# Mutating a helical minibinder against a DUF7683 protein

The target is a DUF7683 domain-containing protein from Cyanobacteriota, and the sequence used here may be just one domain of it. The site spreads over strands and loops, mixing exposed aromatic side chains with several acidic ones.

Target sequence: MITHQPLVQRVIRWYDKYGDDFIGEKVLEDVNLSHLQSLFKVESINPMYDCYLIECTEQKKYLENTFSLEIYTDLYDYFIECDAI

Starting binder, 88 residues: MSEEDRRFFAIILRMFTGMGRQLELIIASAGDDVKEELEAFNKEIKANAEKLKVALEEDIELDVDAVEEELKKSKEIEREIYEYLANN

This is the structural model for those sequences.
């Protein structure tokens, strides 16, 4: 058990598909961690501090609808990421 | 390197970078009993990320299977860290 969970902020970041070029980011407000865990099929013990590539239509649609985003997976690689605050 | 390999290594580079950032976050709140092991693992993660970054920048051919194996080993250790934290 993590005895003191750090304060974190969830962010969607997108990058060029063929290199290390950062393109953009947006902070995600009011994130439901349990729902993200289900959406990315990770275990409940996993606090999702790592990065997670958006790979499927279900993930894309949920994120677009919930956070008012336009996600162009044909153009960029999008990751759900986590920052310490 | 091929366009296919470049795409694969770009994704893996992002994954190692994410692991490194995660480890810094975990280490900041970790007890002294595990901090040294976590720092050693993070050093390996950073080395893997740097190797991929250099390969992409300098168009160096890497063994795809070796890179996949390193990521797999790292993900297994990451999973063990989550189990340890959940139980301690």
């Amino acid at each position: 058990m993590i005895t003191h969970q750090p304060l974190v902020q969830r962010v969607i970041r997108w990058y060029d598909k063929y290199g290390d070029d950062f393109i953009g980011e947006k902070v995600l407000e009011d994130v439901n961690l349990s729902h993200l865990q289900s959406l990315f099929k990770v275990e409940s013990i996993n606090p999702m501090y790592d990065c997670y590539l958006i790979e499927c239509t279900e993930q894309k649609k949920y994120l677009e609808n919930t956070f008012s985003l336009e996600i162009y997976t044909d153009l960029y690689d999008y990751f759900i990421e986590c920052d310490a605050i | 390197m091929s366009e296919e390999d470049r795409r694969f290594f770009a994704i893996i580079l992002r994954m190692f970078t994410g692991m490194g950032r995660q480890l810094e976050l975990i280490i900041a709140s970790a007890g002294d009993d595990v901090k040294e092991e976590l720092e050693a693992f993070n050093k390996e993660i950073k080395a893997n990320a740097e190797k991929l970054k250099v390969a992409l920048e300098e168009d160096i051919e890497l063994d795809v299977d070796a890179v996949e194996e390193e990521l797999k080993k790292s993900k297994e250790i990451e999973r063990e860290i989550y189990e340890y934290l959940a139980n301690n």

Every statement about binding is a prediction drawn from a modeled interface, so the structures and outcomes alike are computed rather than measured.

The binder's first helix runs from target Tyr18, past Tyr15 and Phe79, to Tyr49 and Pro6. Along the way, binder Arg7, Arg14 and Arg21 pair with target Asp77, Asp20 and Glu81, respectively. Helix 3 lies against the target loop spanning Glu43 to Asp50. Each mutant is built on and compared with the reference, the best design up to that point.

## R6Q, M19G and N88R

The calculation strongly disfavors R6Q, M19G and N88R. Binder Arg6 rests against target Tyr18, which glutamine only grazes. Gly19 keeps the backbone hydrogen bond to target Asp50, though a glycine may destabilize helix 1. At the binder's tail, residue 88 just brushes target Met1 before and after. Binder Ala10 and Ile26 also lose target Tyr18 and Tyr49, suggesting a looser fit along the helix. The starting design remains the reference.

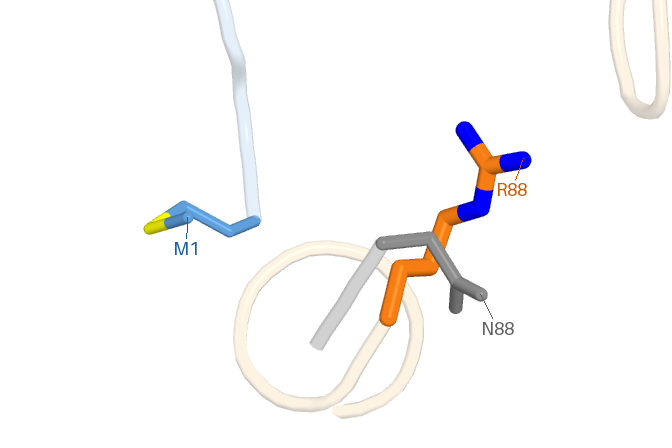
N88R beside target Met1, with the old side chain in gray, the new one in orange and the target in blue. Throughout, dashed lines are the polar contacts of just the one model drawn; the text counts only contacts that most of the models share.

## M15I and L25I

M15I with L25I gives a large predicted loss. The contacts do not explain it: binder residue 15 still skims target Asp50 and Cys51, and residue 25 still sits against target Pro6, Tyr49 and Ala84. Isoleucine branches close to the backbone and may suit these helical positions less well.

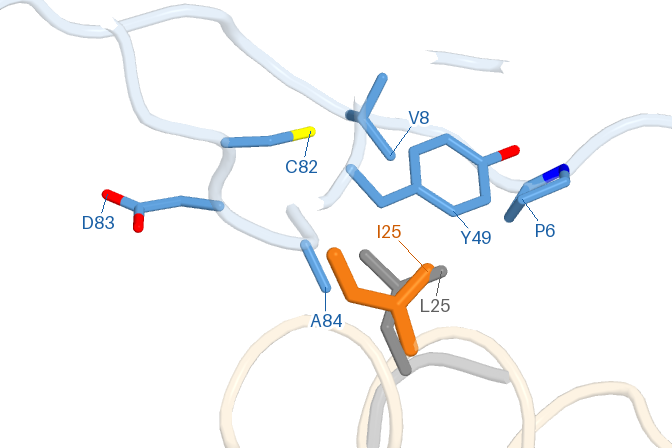
L25I among target Pro6, Val8, Tyr49 and Ala84.

## E3L, I11K and A30V

The mutant carrying E3L, I11K and A30V is predicted to bind better. Binder Leu3 lies against target Tyr18 as the glutamate did, while Lys11 trades isoleucine's packing on target Leu53 for light contact with Leu53 and Asp77. In the loop after helix 1, Val30 reaches target Met1 and Ile2, where alanine had no lasting contact.

New hydrogen bonds also join binder Ser29 to target Thr3 and binder Arg6 to the backbone of target Tyr18. A better hold on the target's N-terminus plausibly helps, although no mutation is isolated. This mutant becomes the reference.

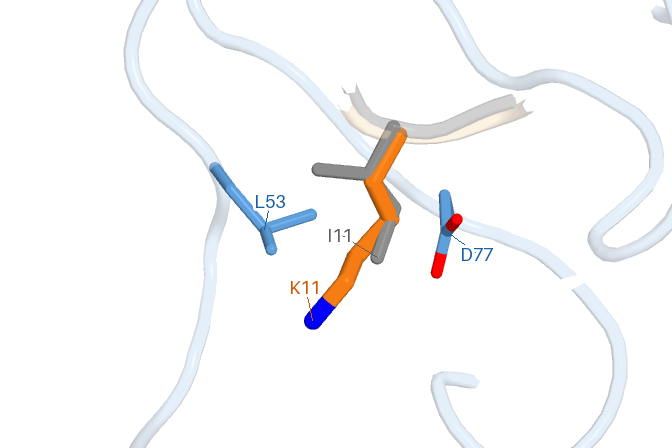
I11K next to target Leu53 and Asp77.

## S29R and K53H

S29R and K53H leave predicted binding essentially unchanged. Binder Arg29 stays against target Pro6 but gives up serine's hydrogen bonds to Thr3, and binder Val30 comes away from target Met1 and Ile2. On helix 2, His53 replaces a salt bridge to target Asp20 with a hydrogen bond. The N-terminal contacts thus seem dispensable, at least in this combination. Neither mutation is kept.

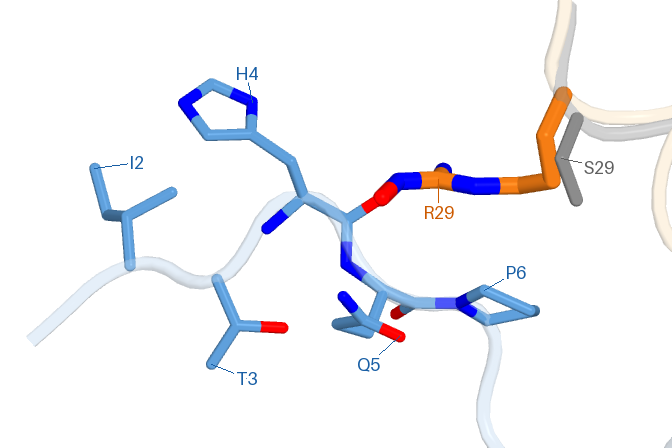
S29R alongside the target segment from Ile2 to Pro6.

## L3V, K75Y and Y82F

Together, L3V, K75Y and Y82F are computed to be about neutral. Binder Val3 still meets target Tyr18, and Phe82 holds target Asn46 and Pro47 without the hydroxyl, so the ring is probably what counts. Binder Tyr75 forfeits lysine's salt bridge to target Asp50 with no evident net cost. The reference stays.

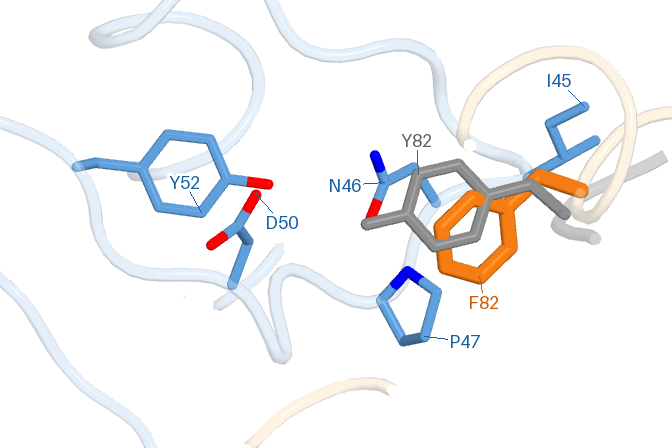
Y82F facing target Ile45, Asn46 and Pro47.

## R14M and R21D

R14M plus R21D makes a much poorer predicted binder. Binder Met14 preserves the packing against target Tyr15 and Phe79 but cannot form a salt bridge with Asp20. Binder Arg21 had paired with target Glu81 and Asp83, whereas aspartate makes no stable contact and brings negative charge toward them. Poorer charge matching is the likely cause, though its division between the mutations is unknown.

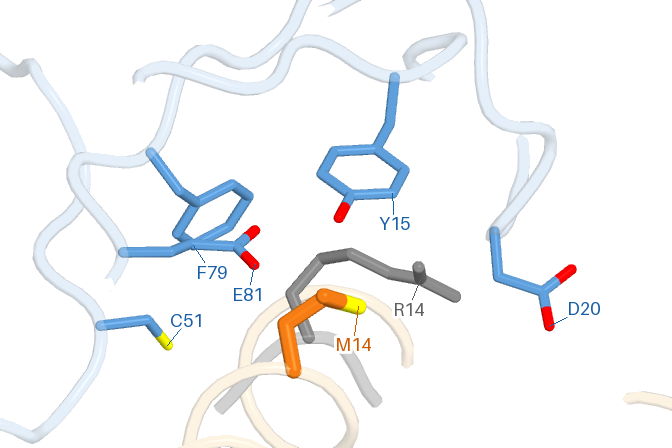
R14M with target Tyr15, Asp20 and Phe79.

## L13H, R14Y and V30F

The combination of L13H, R14Y and V30F is predicted to bind worse. Binder His13 touches target Asp20 much as leucine did. Tyr14 keeps the target's Tyr15 and Phe79, exchanging the Asp20 salt bridge for a hydrogen bond to the Asp16 backbone. The bulky binder Phe30 shifts to target His4 and Pro6, and the Ser29 bonds to target Thr3 disappear. Removing the charge at position 14 again accompanies a loss, but the loop change may contribute.

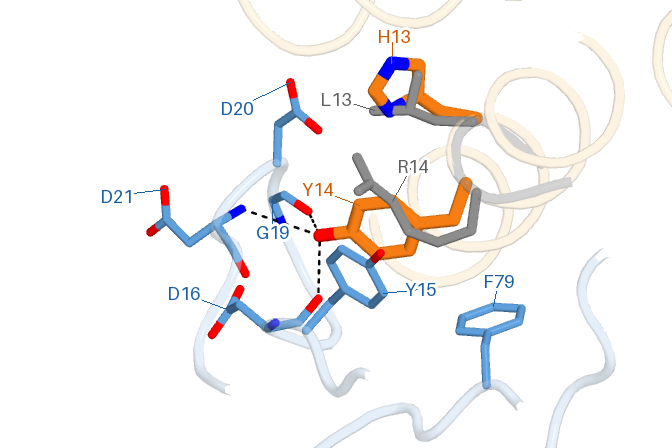
R14Y and L13H near target Tyr15, Asp16, Asp20 and Phe79.

## R7H, E78H and N88M

R7H, E78H and N88M are computed to be highly unfavorable. Binder His7 remains against target Lys17 and Tyr18, with a hydrogen bond to Asp77 in place of the salt bridge. On helix 3, His78 removes a like-charge approach to target Asp50, while the terminal Met88 lets go of target Met1. Binder Ala10 and Ile26 lose their packing too, so helix 1 may be seated less well.

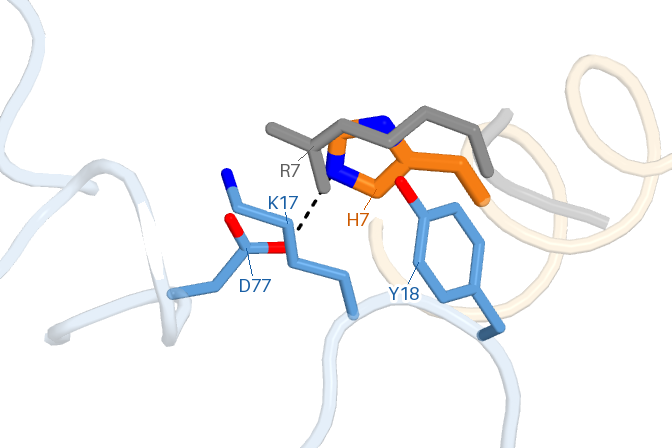
R7H beside target Lys17, Tyr18 and Asp77.

## I26Q and V30I

A predicted loss follows from I26Q and V30I. Binder Ile26 had leaned on target Tyr49, which the polar glutamine hardly reaches. Ile30, although larger than valine, fails to hold target Met1 and Ile2. Binder Ser29 loses its bonds to target Thr3, and Leu85 leaves target Ile2. This suggests a broader loosening around the end of helix 1.

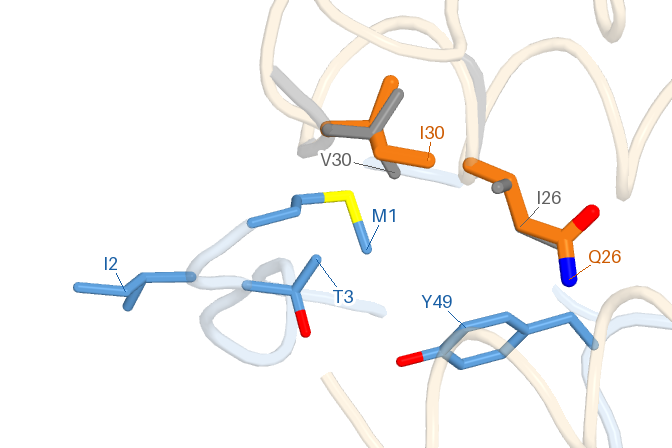
V30I and I26Q with target Met1, Ile2, Thr3 and Tyr49.

## R21S and G31S

The calculation has no clear preference for or against R21S with G31S. Binder Ser21 abandons the salt bridges to target Glu81 and Asp83, but also removes a positive charge near target Arg13. In the loop, Ser31 retains the backbone bond to target Met1 and adds another through its side chain. Either these effects offset each other or Arg21 contributes little overall. The reference is unchanged.

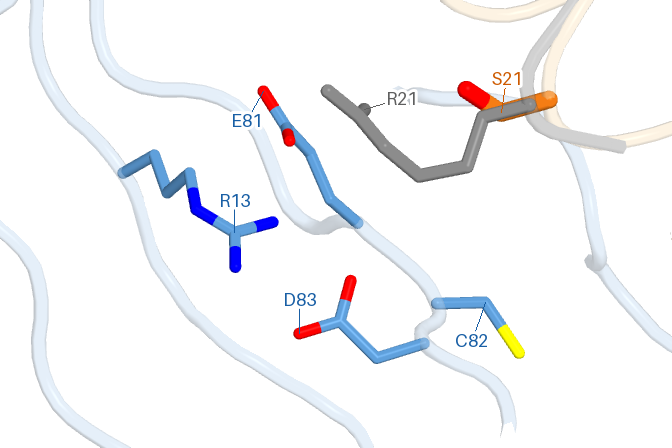
R21S opposite target Arg13, Glu81, Cys82 and Asp83.

## V30T and G31A

With V30T and G31A, predicted binding stays about level. Binder Thr30 has only glancing contact with the target's first residues, and Ala31 loses the backbone hydrogen bond to target Met1. Weakening this loop's grip again appears tolerable, and the mutations are not carried forward.

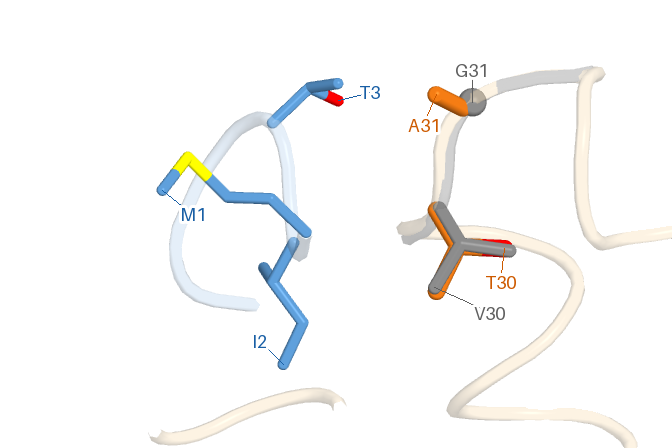
V30T and G31A by target Met1, Ile2 and Thr3.

## R7Y, E83A and L85Y

R7Y, E83A and L85Y are heavily disfavored by the calculation. Binder Tyr7 lies across target Lys17, Tyr18 and Asp77 but has no charge to offer the aspartate, and neighboring Arg6 loses its packing against target Tyr18. On helix 3, residue 83 remains marginal to target Ile45, while Tyr85 touches target Met1 as well as Ile2. A ring may fit poorly at position 7, position 85 or both.

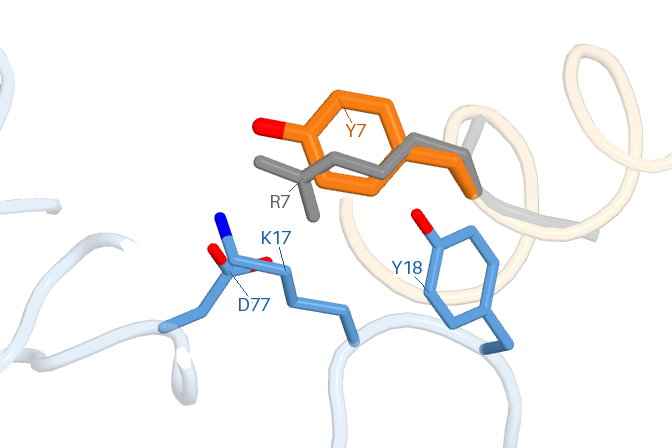
R7Y against target Lys17, Tyr18 and Asp77.

## R7S and R21K

R7S with R21K yields a predicted gain. The small Ser7 keeps contact with target Tyr18 while withdrawing from Lys17 and Asp77. Binder Lys11 now settles against target Leu53 and Asp77 and pairs with the aspartate, despite approaching target Lys17. Binder Lys21 gives up target Glu81, keeps the Asp83 salt bridge and adds a hydrogen bond to the Cys82 backbone.

Serine may leave Lys11 room that histidine and tyrosine did not, although the gain could equally come from position 21. Both mutations enter the reference.

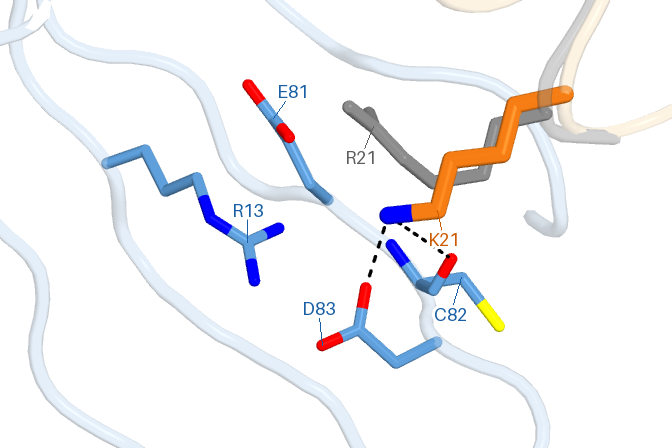
R21K with target Arg13, Glu81, Cys82 and Asp83.

## M15H, S29Q and E78L

The M15H, S29Q and E78L mutant is predicted to bind far worse. Binder Met15 now rests on target Leu53 in the reference, and histidine leaves this hydrophobic partner for Cys51. Gln29 trades the bonds to target Thr3 for contact with Pro6. On helix 3, Leu78 loses target Asp50, and the Lys75 salt bridge to that residue goes too. Any of these changes could contribute.

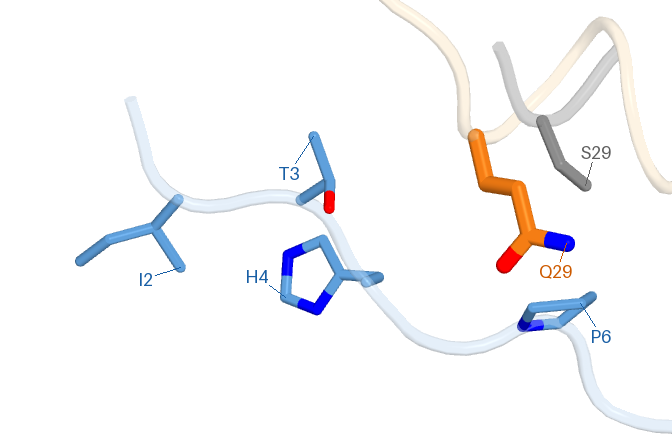
S29Q near target Ile2, Thr3, His4 and Pro6.

## M1P and T17R

M1P and T17R make little difference to predicted binding. The binder's first residue stays off the interface in either form. Arg17 gains a salt bridge to target Asp20, where threonine had no regular partner. Binder Arg14 already engages that aspartate, which may be why the extra charge adds little. The reference stands.

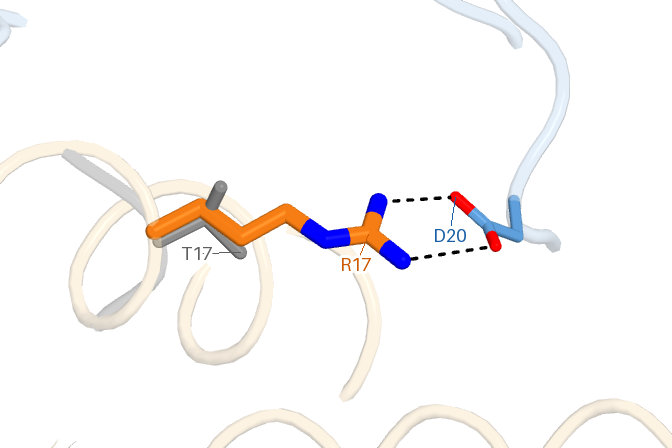
T17R beside target Asp20.

## S29Q, D33E and E80Q

S29Q, D33E and E80Q give a predicted binder on a par with the reference. Here binder Gln29 touches target Ile2 and Pro6 and keeps a backbone hydrogen bond to Thr3, while binder residues 33 and 80 remain outside the interface. Since glutamine is tolerated here, the earlier large loss with S29Q more likely involves M15H or E78L. These mutations are not retained.

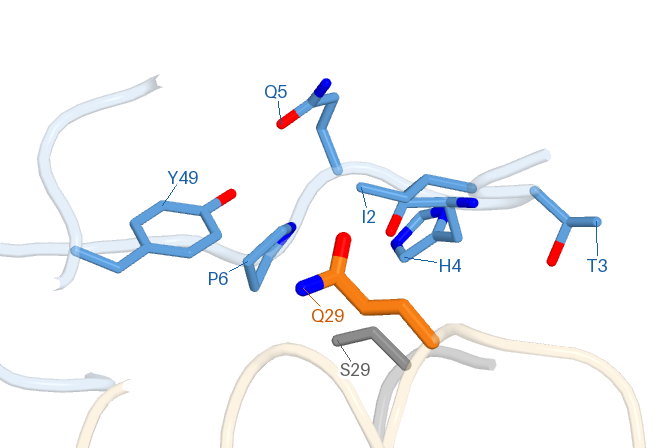
S29Q with target Ile2, Thr3, Pro6 and Tyr49.

## K11H, K21H and L85F

For K11H, K21H and L85F, the predicted loss is large. Binder His11 and His21 hydrogen-bond to target Asp77 and Asp83, but the salt bridges vanish, as does residue 11's packing against target Leu53. Histidine is shorter than lysine and mostly neutral, so it probably serves these acids less well. Binder Phe85 adds contact with target Met1, as tyrosine did, and may share the blame.

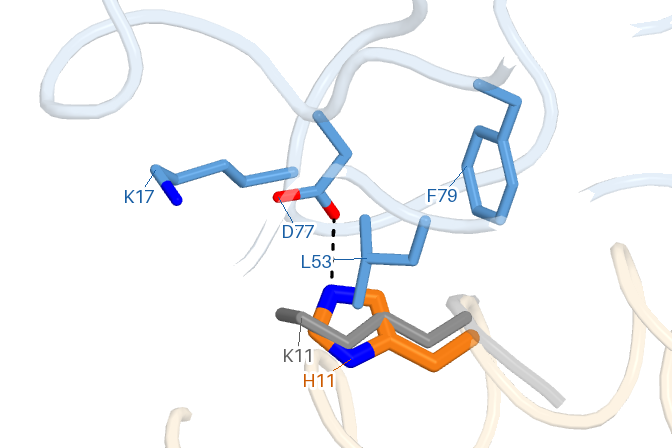
K11H among target Lys17, Leu53, Asp77 and Phe79.

## M19F, G31P and L56W

M19F, G31P and L56W are computed to be very unfavorable. Binder Phe19 adds packing against target Asp50, Trp56 on helix 2 reaches target Asp20, and residue 31 remains only lightly engaged as proline. Meanwhile, binder Arg6 and Ala10 lose target Tyr18. The added bulk may displace helix 1, or proline may strain the loop.

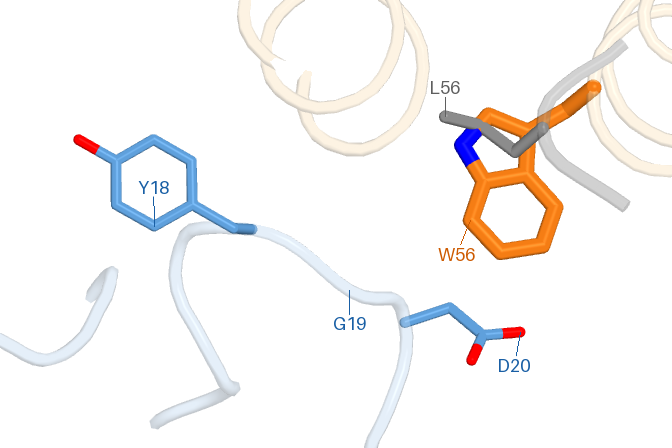
L56W next to target Tyr18, Gly19 and Asp20.

## The resulting design

The best design is the reference established by R7S and R21K, which also carries E3L, I11K and A30V. It is predicted to bind better than the start, and its interface is modeled with confidence.

Final binder: MSLEDRSFFAKILRMFTGMGKQLELIIASVGDDVKEELEAFNKEIKANAEKLKVALEEDIELDVDAVEEELKKSKEIEREIYEYLANN

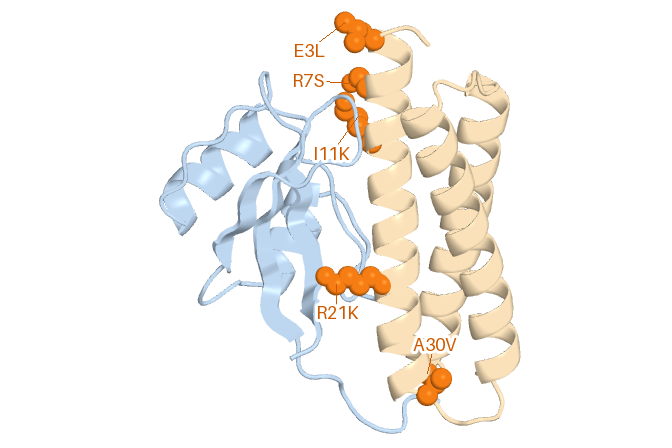
The final complex, with the target in pale blue, the binder in pale orange and side chains that differ from the start as orange spheres.

## What this target wants from a binder

The predictions favor a helix that presents long, positive side chains to the target's acids: binder Lys11 to Asp77, Arg14 to Asp20 and Lys21 to Asp83. Arg14 also lies against target Tyr15 and Phe79, and both mutants replacing it fare worse. Position 21 looks more forgiving, since serine is tolerated, and a further arginine near target Asp20 brings no clear predicted gain.

Around those charges, the favored design covers target Tyr18 with Leu3, Arg6 and the small Ser7 and Ala10. Hydrophobic binder Met15 meets target Leu53, and Leu25 fits among target Pro6, Tyr49 and Ala84. Helix 3 supplies an aromatic ring at 82 for target Asn46 and Pro47, and a leucine at 85 for target Ile2. Binder positions 29 to 31 accept several substitutions, with valine or threonine suiting 30.

The calculations disfavor mutants with rings at binder positions 7 or 85, histidine in place of the lysines at 11 and 21, an acid at 21, glycine or phenylalanine at 19, larger hydrophobic residues at 30, or the tested replacements of Met15, Leu25 and Glu78. Each of these came with other mutations, so they are cautions drawn from combinations rather than rules for single residues.